Engineer: The site has a tyrosine sitting in a loop, with a binder helix on either side of it. What are the two proteins?

Analyst: The target is a fucolectin tachylectin-4 pentraxin-1 domain-containing protein from Xiphophorus couchianus, possibly just one domain of it, and its partner is a 63-residue minibinder. Every structure and outcome here comes from prediction rather than measurement, so any effect on binding is at best an informed guess.

Engineer: The target sequence is: MEFKSSGFLLQIDFFSHLANFKACTPLVYPVESLENVAPEGIASQSSTAFLGVASRAVDGNRDPEYSHGSCTHTGGEPNPWWSLLLPVVYRVSTVSITNRKVASERLNNAEILIGNSLENNGKNNPRCAVISSIPPGGTKSFNCTGMTGRMLTVKISTSYGLLTMCELEIYGG

The starting binder is: MSARERRRKARRLRELMRLEKEVAAEYAAFRARSNDLKIAQAKEERLDRIYDEAKRLADELAQ

This is the structural model for those sequences.
């Protein structure tokens, strides 16, 4: 039964005549789910400055130029974080993050956390990855296969930092 | 660093944090009335400079 997760065959239900699926089976395994589910979530962050509201990271726009209005921005502060609450628990495969073109080092050493706890804005959930760096304006993908959750958190553990992302994407599998 | 120097840096950091909030508010007011991207980018660069100085001081004070 299982149609795996892994997504795309959005056509399969169009073929529901086929039936035995609940069942459900193969999806494109060398690629991630076809749909980014992050826009279904509700974003928040530790603070907002410079009009960079948390929802900008899930508006479907990777544009890395801050003045174009598609990047988030906390204030300068200790331990900044951004989090996303998804409507249901997802099995996550890949998380992709697009960095700001200017001052891209601010995202260095951030941690991606995925789990089901909403406590402390998800900061105690299991860690998928540490972002060593993402080049200016670049997009980097992180393999989170095997993790499940409805809360995704990006945090930087520091006495003073600023968290900015231009897009975060979540693909299932 | 001396206790006096540490107090001076802490005071300057607090001033920069206040300035960051003022610059952010000015930016929001500007963007509400204008789409001039060159000016928006210049205001963003000003904030970036304020933050960079604040970060440097915060790092020094953490040592």
């Amino acid at each position: 039964m299982e149609f795996k997760s892994s997504g795309f065959l959005l056509q399969i239900d169009f073929f529901s005549h086929l039936a035995n699926f609940k069942a459900c089976t193969p999806l494109v395994y060398p690629v991630e789910s076809l749909e980014n589910v992050a826009p279904e979530g509700i974003a928040s962050q530790s603070s907002t400055a410079f009009l960079g509201v948390a929802s900008r990271a899930v508006d479907g726009n990777r544009d890395p130029e801050y003045s174009h209005g598609s990047c988030t921005h906390t204030g300068g502060e200790p331990n900044p974080w951004w989090s996303l609450l998804l409507p249901v628990v997802y099995r996550v495969s890949t998380v992709s993050i697009t960095n700001r073109k200017v001052a891209s080092e601010r995202l260095n050493n951030a941690e991606i956390l995925i789990g089901n706890s909403l406590e402390n804005n998800g900061k105690n959930n299991p860690r998928c990855a540490v972002i060593s760096s993402i080049p200016p304006g670049g997009t980097k993908s992180f393999n989170c296969t095997g993790m499940t959750g409805r809360m995704l958190t990006v945090k930087i553990s520091t006495s003073y930092g600023l968290l900015t992302m231009c897009e975060l994407e979540i693909y299932g599998g | 660093m001396s206790a006096r120097e540490r107090r001076r840096k802490a005071r300057r950091l607090r001033e920069l944090m206040r300035l960051e909030k003022e610059v952010a508010a000015e930016y929001a007011a500007f963007r509400a009335r204008s789409n001039d991207l060159k000016i928006a980018q210049a205001k963003e660069e000003r904030l970036d400079r304020i933050y960079d100085e604040a970060k440097r001081l915060a790092d020094e004070l953490a040592q």

Each variant is compared with the template, meaning the best design so far. What does M17I do, in the binder's first helix?

Analyst: M17 rests against that loop tyrosine, the target's Y160. The variant scores far below the template, and the model cannot place it with confidence. Isoleucine branches close to the backbone and may lack methionine's flexible reach.

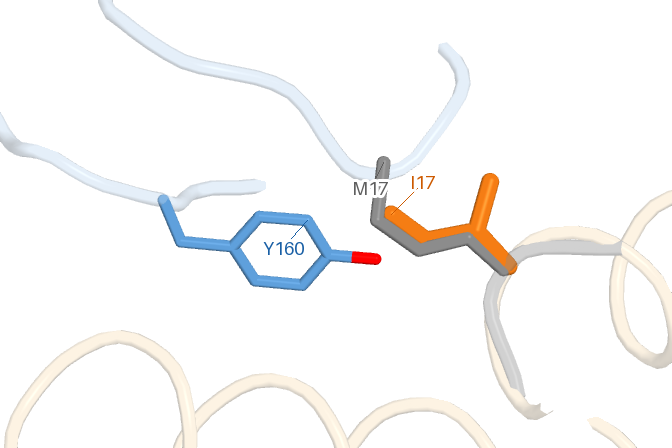
M17I beside the target's Y160, with the old side chain gray, the new one orange and target residues blue. Dashes in these pictures mark polar contacts in a single prediction; the description keeps to bonds found in a majority of the models.

Engineer: And D48W, in the second helix?

Analyst: D48 forms salt bridges with the target's R100 and R106. Tryptophan here scores far below the template, with no reliable placement. A bulky, neutral ring presumably cannot replace a small acid between two arginines.

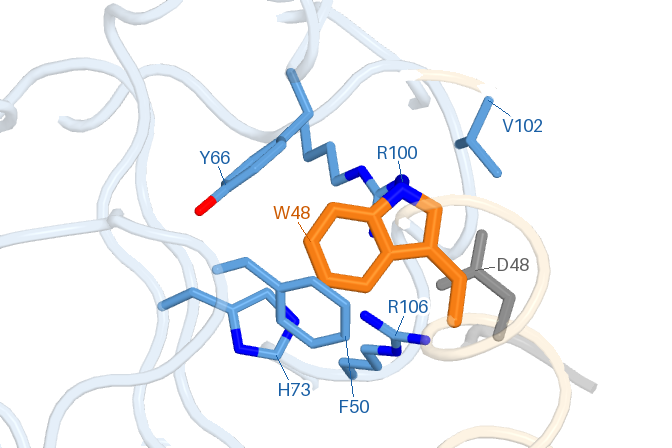
D48W near the target's R100, V102 and R106.

Engineer: What about E44S?

Analyst: E44 lies against the target's F50, Y66 and S67 and hydrogen bonds to the S67 backbone, although it sits near the like-charged E65. The variant falls far below the template, and its docking is uncertain. Serine relieves any repulsion but is probably too short to keep those contacts.

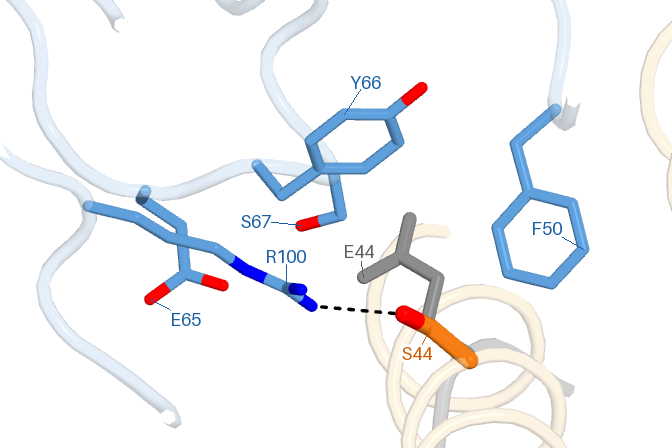
E44S among the target's F50, E65, Y66, S67 and R100.

Engineer: How does Y27R fare?

Analyst: Y27, in the first helix, covers the target's F50 and L51. Arginine scores far below the template and yields no dependable complex. A flexible, charged chain is likely a poor partner for these nonpolar side chains.

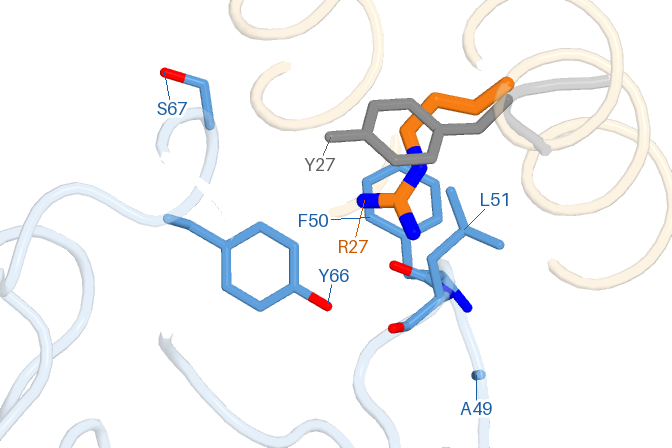
Y27R laid onto the earlier design's pose, near the target's F50, L51, Y66 and S67.

Engineer: And L37R?

Analyst: L37, in the second helix, only grazes the target's S67 and H68. This variant ends up far below the template, without a trustworthy binding mode. Such light contacts do not explain so large a drop.

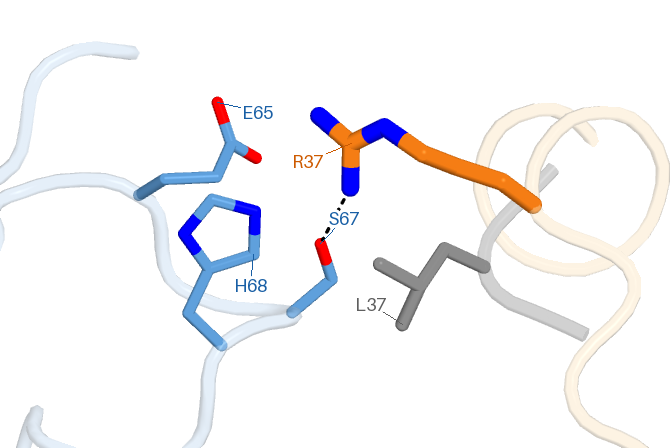
L37R beside the target's E65, S67 and H68.

Engineer: What happens with K43L?

Analyst: K43, also in the second helix, just brushes the target's F50. The variant scores above the template and takes its place. Leucine touches F50 just as lightly, so contacts do not account for the gain. It may instead steady the binder's own helices.

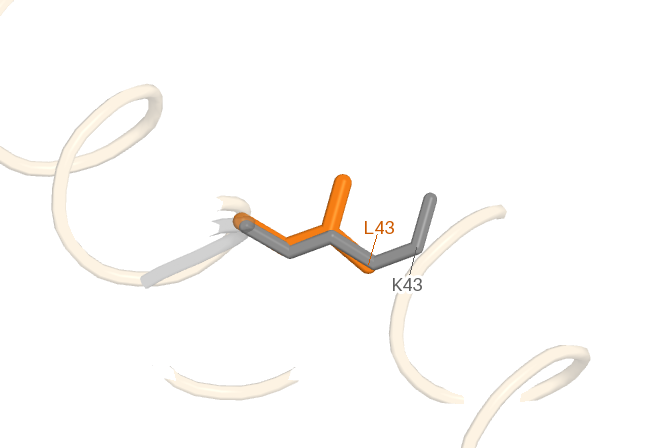
K43L, with no target residue close enough to be drawn.

Engineer: With L43 in place, what does M17I do?

Analyst: M17 still leans on the target's Y160. Isoleucine scores below the template, though less severely than before. This time the complex holds and I17 touches Y160, presumably with a poorer fit. The earlier collapse may partly reflect a fragile starting design.

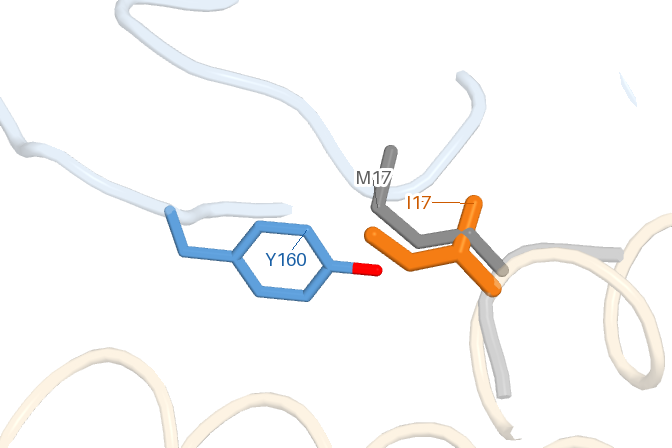
M17I in the L43 design, beside the target's Y160.

Engineer: And Y27K?

Analyst: It removes the ring lying over the target's F50 and L51. The variant scores far below the template, and the model finds no convincing arrangement. As with arginine, a charged chain seems unable to stand in for a flat aromatic surface.

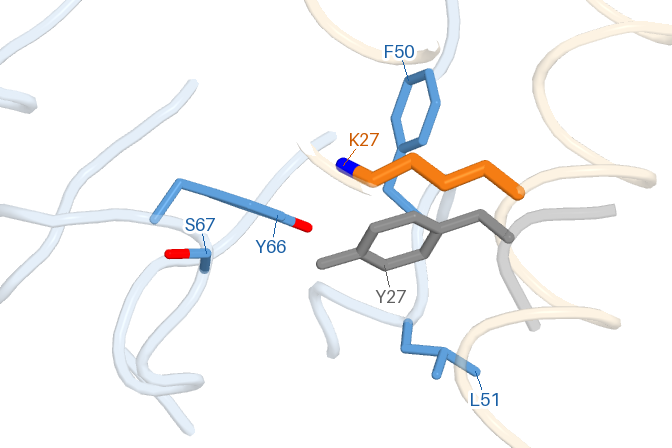
Y27K near the target's F50, L51, Y66 and S67.

Engineer: What comes of L47Y?

Analyst: L47, in the second helix, contacts the target's F50. Tyrosine scores above the template, so Y47 is carried forward with L43. It keeps F50 and also reaches the target's H73 and L162, probably filling space that leucine leaves open. Elsewhere, the binder's Q41 gains a hydrogen bond to E65 and its E44 a salt bridge to R100, while its E20 loses a hydrogen bond to the G76 backbone.

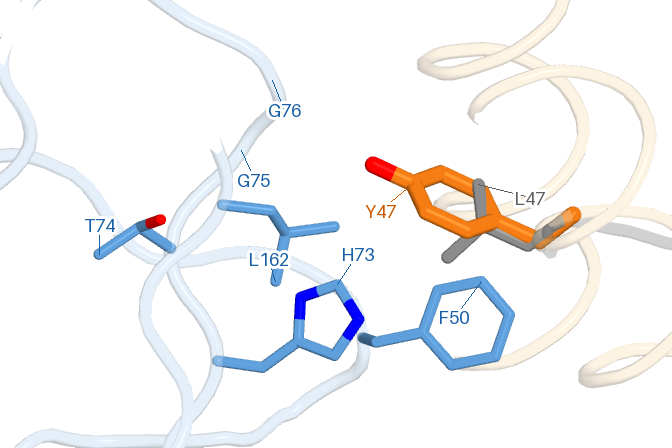
L47Y among the target's F50, H73, G76 and L162.

Engineer: How about K55Y?

Analyst: K55, further along that helix, lies against the target's Y160 and hydrogen bonds to its backbone. The result is below the template. Tyrosine keeps the packing but loses the hydrogen bond, which suggests that lysine's polar tip matters.

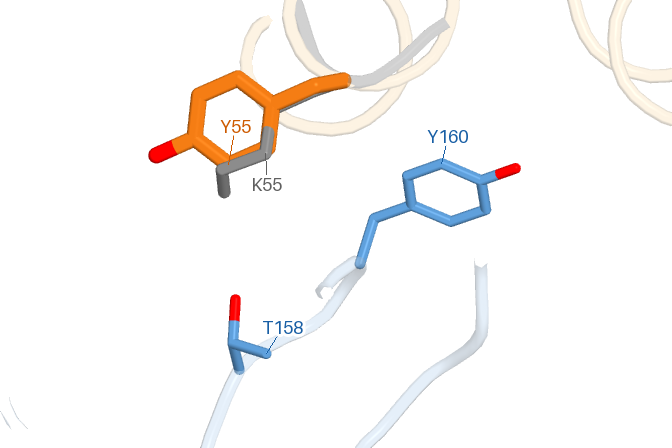
K55Y beside the target's T158 and Y160.

Engineer: And Y47H?

Analyst: Y47 spans the target's F50, H73 and L162. Histidine scores below the template. It touches only F50, and the binder's E44 loses contact with that residue, although E20 regains its bond to the target's G76. The smaller, more polar ring apparently cannot bridge the space.

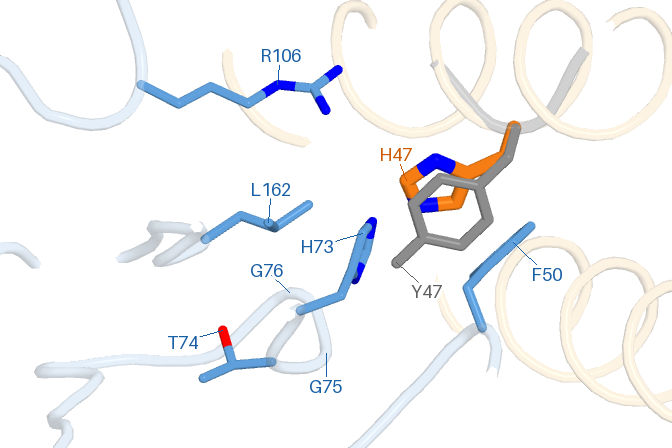
Y47H among the target's F50, H73, G76 and L162.

Engineer: What does V23I do?

Analyst: V23, in the first helix, touches the target's F50 in the current template. The variant scores about level with it, so valine stays. Isoleucine makes the same contact, and its extra carbon seems to add nothing.

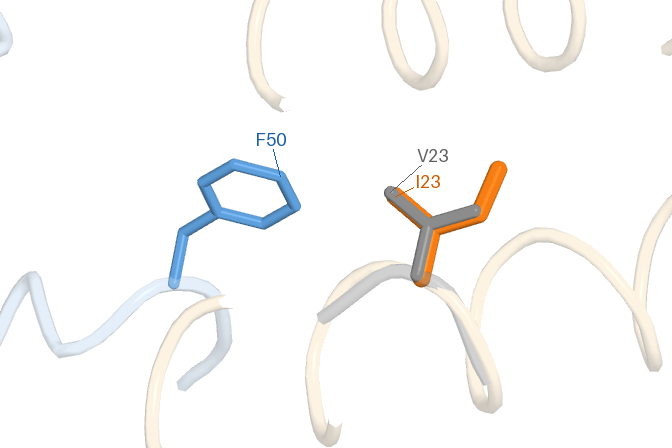
V23I beside the target's F50.

Engineer: And Q41Y?

Analyst: Q41, in the second helix, hydrogen bonds to the target's E65 and S67 and rests against S67. The score is essentially unchanged, and glutamine is kept. Tyrosine trades the hydrogen bonds for packing against both residues. The binder's Y27 and E44 gain hydrogen bonds to S67, while V23, E44 and K55 each lose some packing, so gains and losses may cancel.

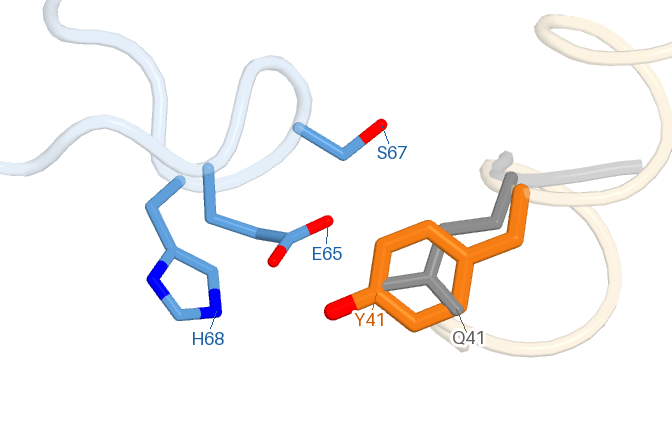
Q41Y near the target's E65, S67 and H68.

Engineer: How does D48H turn out?

Analyst: D48 pairs with the target's R100 and R106. Histidine comes in below the template. It touches the target's V102 and R106 and hydrogen bonds to R106, but both salt bridges disappear, as does the one from the binder's D52 to R106. Together with the tryptophan result, this points to a need for negative charge.

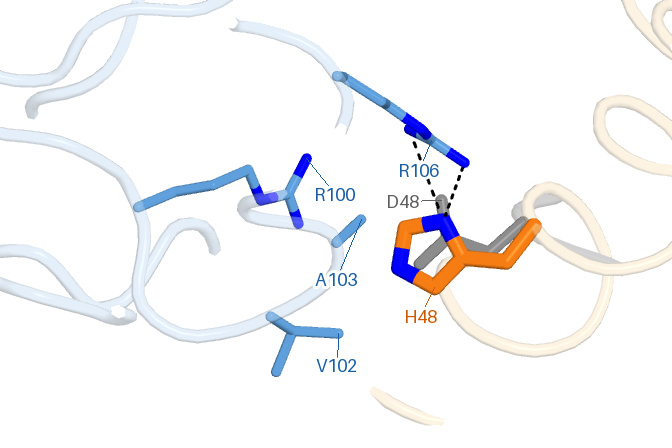
D48H near the target's R100, V102 and R106.

Engineer: What about A58M?

Analyst: A58, late in the second helix, sits against the target's Y160. The variant scores below the template. Methionine touches the same tyrosine and finds no new partner, so its bulk may simply crowd a spot that suits alanine.

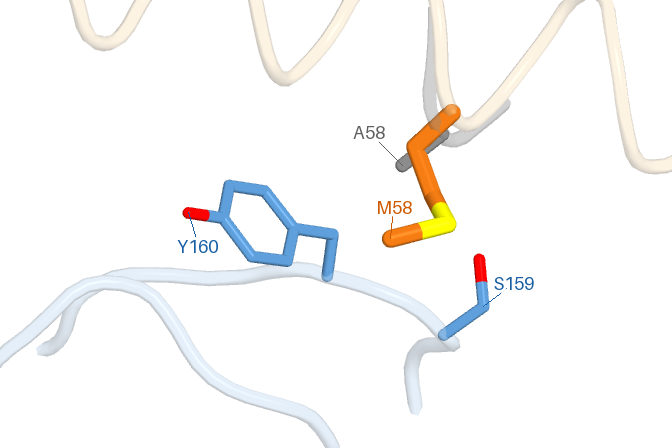
A58M beside the target's S159 and Y160.

Engineer: And Y51F?

Analyst: Y51, in the middle of the second helix, nestles among the target's G76, R106, Y160, G161 and L162, and hydrogen bonds to the L162 backbone. Phenylalanine scores roughly even with the template, which keeps its tyrosine. The ring retains all that packing without the hydrogen bond, so the hydroxyl appears dispensable.

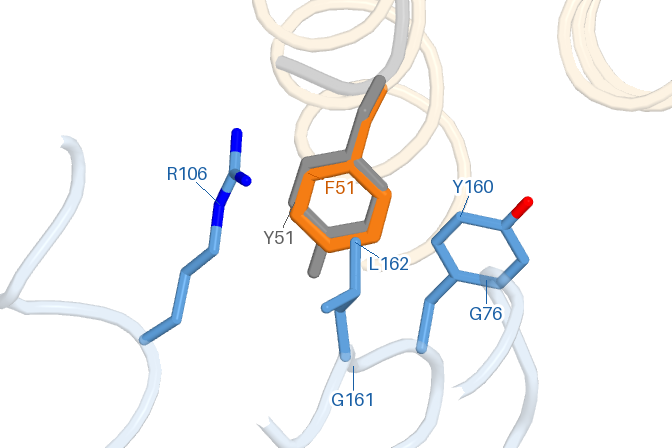
Y51F among the target's G76, R106, Y160, G161 and L162.

Engineer: And Y51M, at the same position?

Analyst: It replaces the ring in that hollow with a flexible chain, and scores far below the template. Methionine reaches only the target's Y160 and L162. The binder's E20 also loses its hydrogen bond to Y160, and its V23 loses contact with F50. Since phenylalanine is tolerated, the broad, rigid ring is probably what counts.

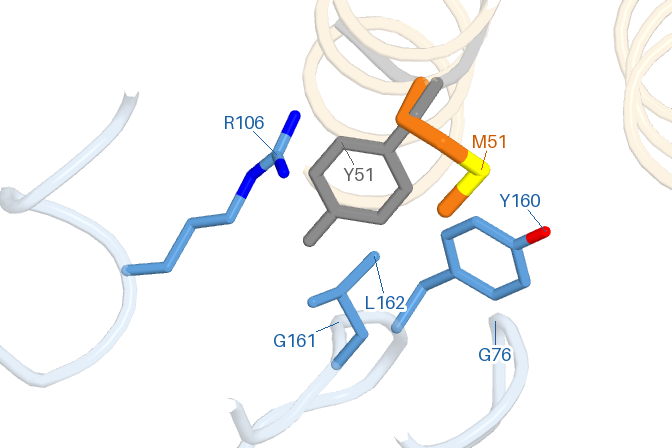
Y51M among the target's G76, R106, Y160, G161 and L162.

Engineer: What does E20L do?

Analyst: E20, in the first helix, hydrogen bonds to the target's Y160. Leucine lands below the template. It hardly reaches Y160, and the binder also loses the contacts from V23 to F50, E44 to R100 and Y47 to L162. The hydrogen bond may help seat the whole binder.

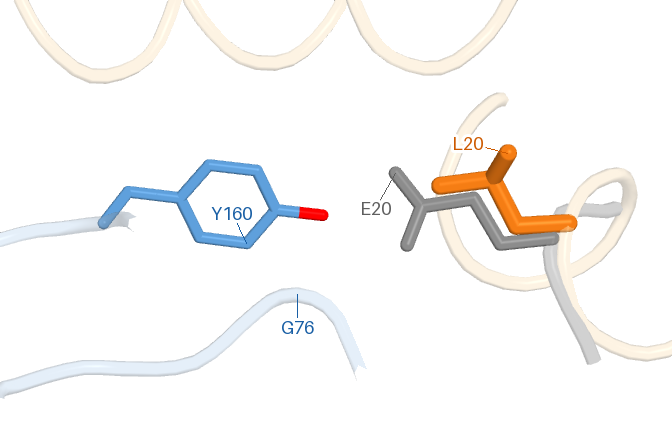
E20L near the target's G76 and Y160.

Engineer: And Y27I?

Analyst: Y27 lies across the target's F50 and L51. With isoleucine, the variant scores far below the template. I27 reaches F50 alone, and the binder's A28 and V23 lose their contacts with L51 and F50. Its E20 also switches from the target's Y160 to the G76 backbone. Being nonpolar is apparently not enough, and all three replacements here suggest a need for the ring's breadth.

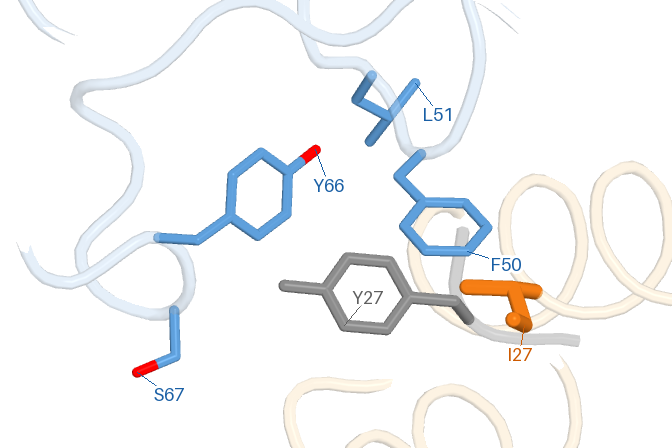
Y27I near the target's F50, L51, Y66 and S67.

Engineer: Which design is best overall?

Analyst: The one carrying K43L and L47Y. It scores far above the starting design, and its predicted interface is confident. Its sequence is: MSARERRRKARRLRELMRLEKEVAAEYAAFRARSNDLKIAQALEERYDRIYDEAKRLADELAQ

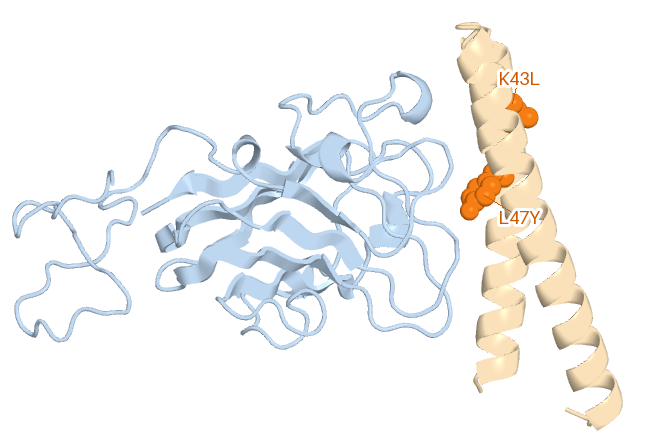
The final complex, with the target pale blue, the binder pale orange and the side chains that differ from the start as orange spheres.

Engineer: So what does this target want from a binder?

Analyst: The predictions favor aromatic rings at three binder positions: tyrosine at 27 over the target's F50 and L51, tyrosine at 47 reaching F50, H73 and L162, and tyrosine or phenylalanine at 51 between R106 and the Y160 loop. They also favor acids, with the binder's D48 facing R100 and R106, and its E44 reaching the S67 backbone and R100.

Around the target's Y160, they prefer a flexible methionine at binder position 17, a small alanine at 58, and hydrogen bonds from E20 and K55. Leucine is favored over lysine at 43, for reasons the contacts leave open, while 23 and 41 each tolerate the alternative tried.

The changes to avoid, by these predictions, are non-aromatic side chains at 27 or 51, a smaller side chain at 47, loss of the acids at 44 or 48, and arginine at 37. Near the target's Y160, avoid adding bulk at 58 or trading a hydrogen bond for a more hydrophobic side chain.